# A minibinder against a Saprospiraceae porin family protein

The starting design is a 92-residue minibinder that lies across the β-strands of its target, a porin family protein from a Saprospiraceae bacterium. All structures and outcomes described here come from computation: they are plausible predictions that no experiment has checked.

Target sequence: MKRFFQLLVLLAFVSVSASAQGNLFVGGQLSFSSNDSENSFTVSPNLGYRINEHMVLVGAVGFTSGTTDKDLISETKTSGFGLGAELRYGWMSGDNVFWFLAPGVNFGSSKVTISDVDSKSTNFGIALRPGISYQMSDRWSVTSHFGSLAYDSVKPKDGDAVNTFGLNLDLDNIDFGLSFHF

Starting binder sequence: GVLVAEKVGNGILYLYEDGDKKKVYYVENPPFSPLGNYVVPEVEVLDYKVEEDEDYIYLDADVEYKSGLSSKEADYLIIYDKKEKKIETYKQ

The binder's first two strands meet the target between V112 and S119. There binder I12 nestles among the side chains, and the backbone of G11 hydrogen-bonds to target S119. Nearby, binder K7 forms a salt bridge with target D158. A long binder loop then crosses the sheet. Its N29 hydrogen-bonds around target S110 and S121, while F32, P34 and L35 cover a surface rich in glycine and alanine. All changes below are made in the binder.

## 1. P31E+L69P

In the model, P31E+L69P probably lowers affinity for the target. Binder P31, in the long loop, rests against target N123 and V154. Glutamate keeps the V154 contact but brings its negative charge close to target D152, and binder N29 loses its hydrogen bonds to target S110. In another loop, L69 has no steady partner, and proline there only grazes target F165. Charge repulsion could contribute, but the two changes cannot be separated.

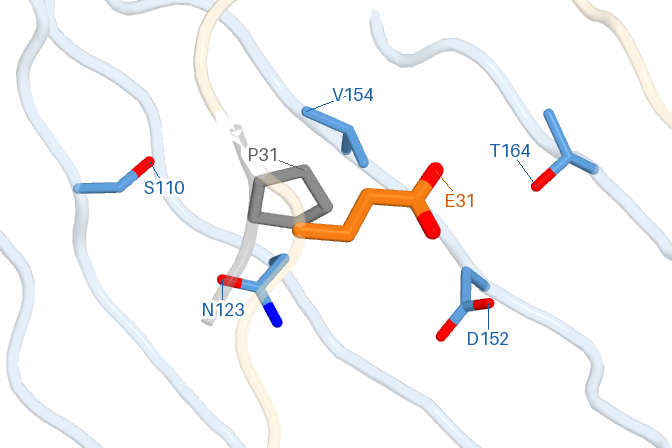
P31E beside target S110, N123, D152, V154 and T164, with the old side chain gray, the new one orange and target residues blue. In every panel, a dashed line is a polar contact in that particular model; a bond that most other predictions lack is treated as absent in the text.

## 2. V39I

The V39I variant's predicted affinity is about unchanged. Binder V39, further along the long loop, touches target G166. The larger isoleucine also reaches target A150 and T164, and its backbone hydrogen-bonds to D152. The site evidently has room for another methyl group, but the added contacts bring no clear benefit, and the starting design stays.

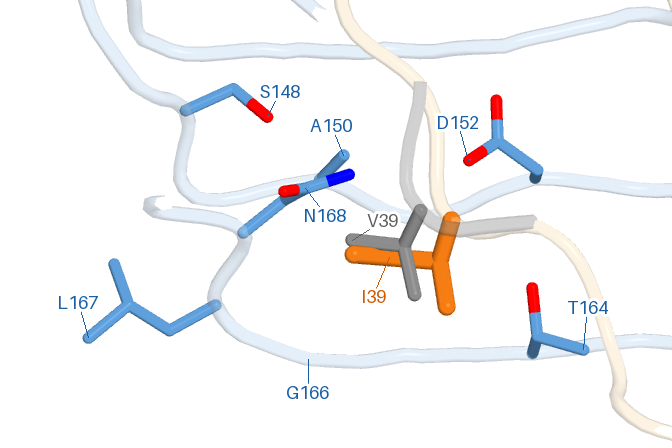
V39I among target S148, A150, D152, T164, G166, L167 and N168.

## 3. P31K

The P31K variant is dropped, as it is predicted to bind worse. Lysine retains proline's contacts with target N123 and V154 and adds a salt bridge to D152. However, the pose shifts, and binder N10 loses its hydrogen bond to target S121. With both charges now faring poorly at position 31, a likelier common cause is removal of the proline ring, which restricts the backbone and may hold the loop in shape.

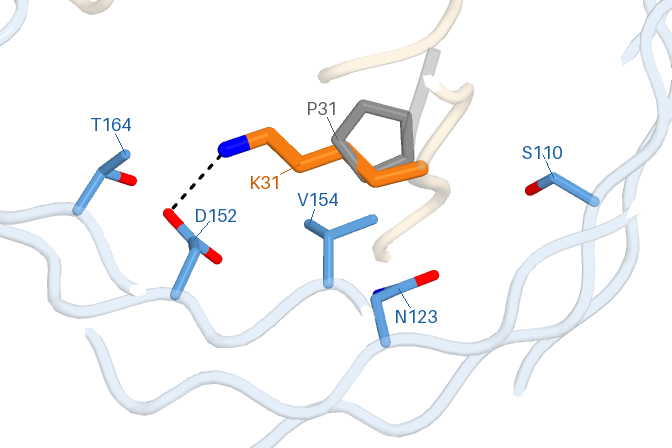
P31K near target S110, N123, D152, V154 and T164.

## 4. N29L+P34T

Introduced into the best design so far, N29L+P34T produces a large loss in predicted binding. The model cannot place this variant reliably, so its new contacts are unknown. Binder N29 normally hydrogen-bonds to the backbone of target S110, K111 and S119, which a leucine side chain cannot do. Binder P34 sits against target A60, V61, G82 and L83, and threonine is more polar and less rigid. Either change, or both, could be responsible.

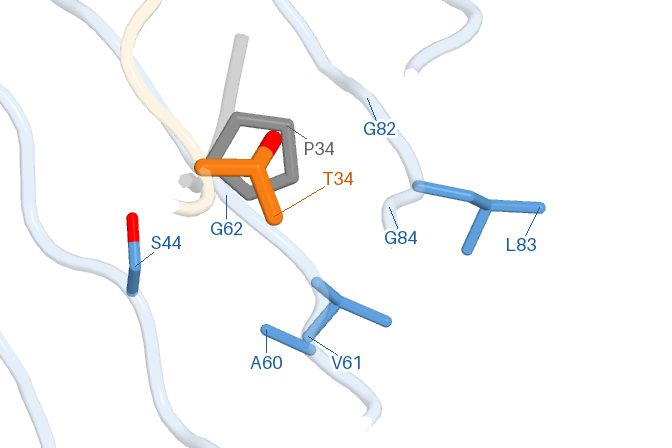
The P34T change, with target S44, A60, V61, G62, G82, L83 and G84.

## 5. P31Q

Carrying P31Q, the design is expected to bind more weakly than the best design so far. Glutamine touches target D152 and V154 but gives up proline's contact with N123. Acidic, basic and neutral replacements have now all appeared in poorer variants. This supports the inference that proline's shape and stiffness matter more here than charge.

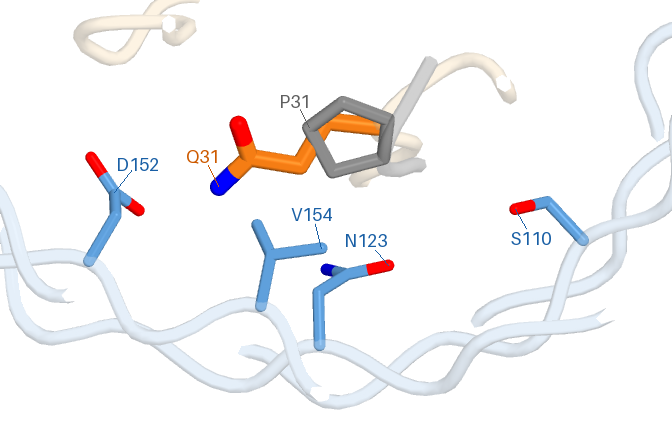
P31Q alongside target S110, N123, D152 and V154.

## 6. K72Y

Judged against the best design so far, K72Y confers improved predicted binding, and it is carried forward. Binder K72, on the sixth strand, has no lasting contact with the target. Tyrosine lies against target V162, and its broad ring plausibly covers that nonpolar side chain better than a flexible, charged lysine can. Elsewhere, binder N37 gains hydrogen bonds to target N106, so some of the benefit may be indirect.

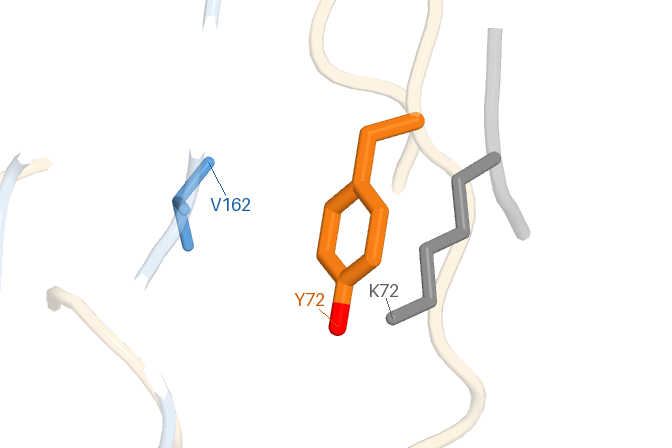
K72Y next to target V162.

## 7. Y14H+N37A

According to the model, Y14H+N37A probably reduces affinity. Binder Y14, on the second strand, leans against target L72 and I114, which the smaller, more polar histidine only brushes. Binder N37, in the long loop, hydrogen-bonds to target V105 and N106. Alanine loses these bonds and makes only faint contacts with target R129, S148 and N173. Both changes thin the interface, and their shares of the loss are unknown.

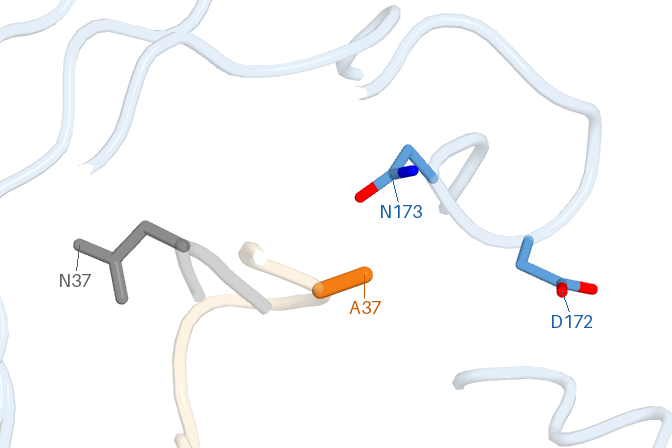
N37A with target D172 and N173, the old binder being laid onto the new pose.

## 8. V2I+V39I

The V2I+V39I variant's computed affinity rises, and both changes join K72Y in the best design so far. On the binder's first strand, V2 skims target S74 and S115, and isoleucine adds a light touch on I114. In this background, V39 already contacts target A150 and G166 and bonds through its backbone to D152; isoleucine does the same. These small differences do not readily explain the gain. V39I was neutral alone, but that was before K72Y, so V2I cannot be given sole credit.

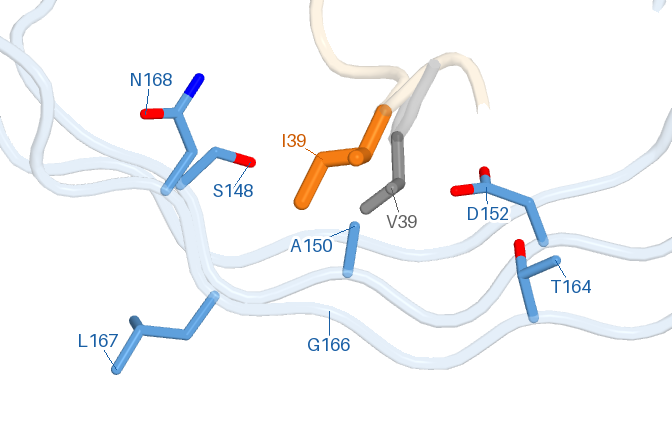
The V39I change, surrounded by target S148, A150, D152, T164, G166, L167 and N168.

## 9. G9E

The G9E variant is set aside, with weaker binding predicted. Binder G9 lies in the turn between the first two strands and, like the glutamate that replaces it, hardly meets target S119 and P156. Farther away, binder N37 loses its hydrogen bonds to target N106. The variant adds a charge without a partner, but the local contacts offer no clear cause for the loss.

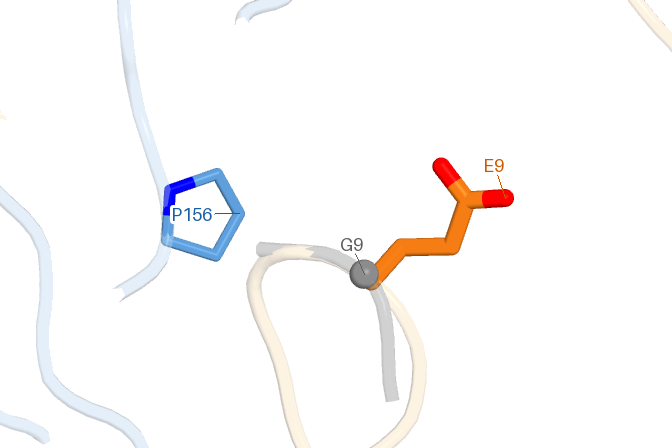
G9E near target P156.

## 10. Y38P

Placed in the best design so far, Y38P produces no net change in predicted binding and is not kept. Binder Y38, in the long loop, by now makes only slight contact with target N106 and D152. Proline settles against D152, while binder L35 loses touch with target A60 and E86. Gains and losses may cancel, and the aromatic ring appears dispensable.

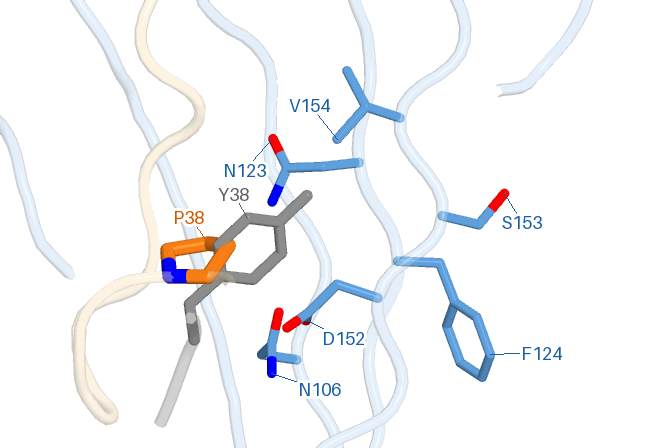
Y38P with target N106, N123, F124, D152, S153 and V154.

## 11. G9R

With G9R, the design is expected to bind about as well as the best design so far, which stands. Arginine reaches from the turn to target V162, while binder Y65 loses its contact with that same residue, so one contact may simply replace another. Since this large side chain is tolerated, the earlier result with glutamate is unlikely to reflect a strict need for glycine.

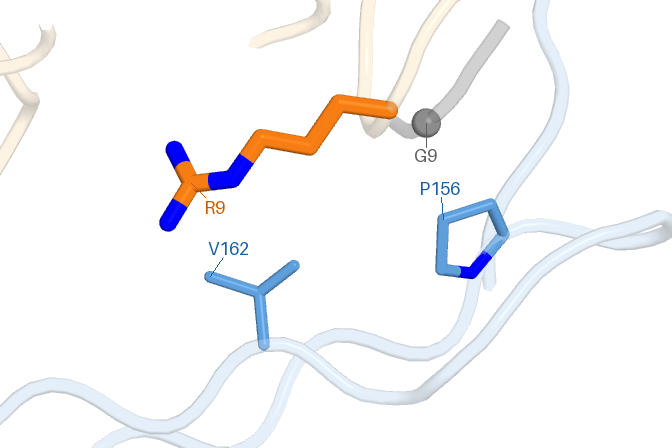
G9R beside target P156 and V162.

## 12. V27K+F32N

Compared with the best design so far, V27K+F32N confers greatly diminished binding in the model. On the binder's third strand, lysine contacts target T76 and I114, where V27 only skirts T76 and V112. In the long loop, F32 spreads over target T42, G62, F63, T64, G80, F81 and G82. Asparagine hydrogen-bonds to T64 and the F81 backbone but leaves much of that patch uncovered. Glycines expose a flat floor well suited to an aromatic ring, so F32N is the likelier cause, although it is not tested alone.

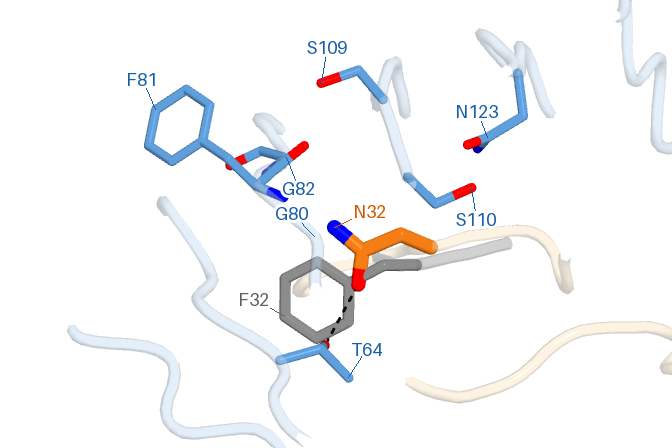
The F32N change, with target T64, G80, F81, G82, S109, S110 and N123.

## 13. F32Q+N37M

The model indicates that F32Q+N37M probably lowers affinity sharply. At binder position 32, glutamine hydrogen-bonds to target T64 and reaches G108 and S110, but abandons T42, G62, F63 and G82. At binder position 37, methionine loses the hydrogen bonds to target N106 and lies against F146, G147 and N173 instead. The effects are again entangled, but both variants with an amide in place of F32 fare very poorly, suggesting that new hydrogen bonds do not replace the ring's coverage.

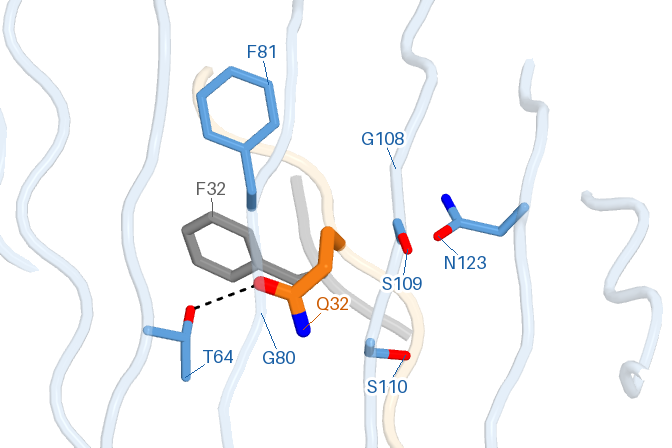
The F32Q change, with target T64, G80, F81, G108, S109, S110 and N123.

## 14. G11N

The G11N variant's predicted affinity falls steeply. Binder G11, on the second strand, hydrogen-bonds through its backbone to target S119. With asparagine, the model finds no dependable binding arrangement. A side chain may crowd this close approach or disturb the backbone's shape, but neither explanation can be checked without a reliable structure.

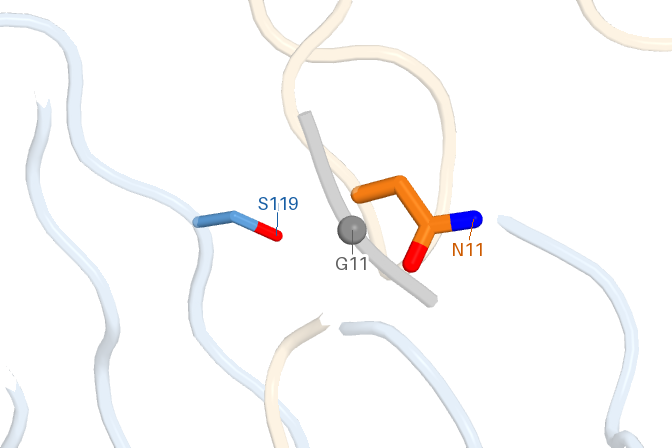
G11N at target S119.

## 15. E6D+Y16E

The E6D+Y16E variant shows neither gain nor loss in predicted binding and is not adopted. On the binder's first strand, glutamate and aspartate at position 6 both just graze target V117. On the second strand, Y16 no longer has a consistent partner, and glutamate there comes near the like charge of target D71. Any repulsion appears small, perhaps because both positions lie at the rim of the interface.

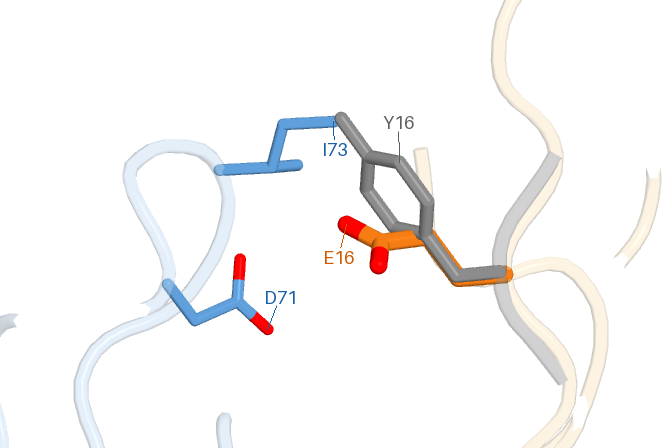
The Y16E change, near target D71 and I73.

## What the target wants from a binder

The best design overall carries V2I+V39I+K72Y. It has a confidently modelled interface and is predicted to bind far better than the starting design.

Final binder sequence: GILVAEKVGNGILYLYEDGDKKKVYYVENPPFSPLGNYIVPEVEVLDYKVEEDEDYIYLDADVEYKSGLSSYEADYLIIYDKKEKKIETYKQ

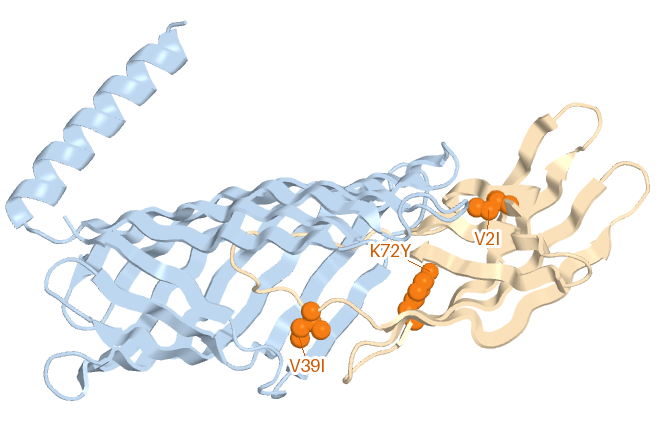
The final complex, with the target pale blue, the binder pale orange and side chains that differ from the start shown as orange spheres.

The predictions favor keeping the core of the binder's long loop: proline at 31, phenylalanine at 32 over the target's glycine-rich patch, and compact nonpolar P34 and L35 beside it. Asparagines at binder positions 29 and 37 supply hydrogen bonds around target S110 and N106. Of these loop positions, only 31 is changed in isolation, so the case for the others rests on contacts and, except for L35, paired changes.

Near target S119, the model favors glycine at binder position 11, with nonpolar I12 and Y14 against target I114 and the K7 salt bridge to target D158 nearby. The predicted gains come from an aromatic ring at binder position 72 against target V162, and from isoleucines introduced together at 2 and 39. Binder positions 6, 16 and 38 appear tolerant, and position 9 accepts arginine but not glutamate.

The predictions argue against adding a side chain at binder position 11, replacing P31 even to gain a salt bridge, exchanging the F32 ring for a polar group, or removing the amides that tie the loop to the target's sheet.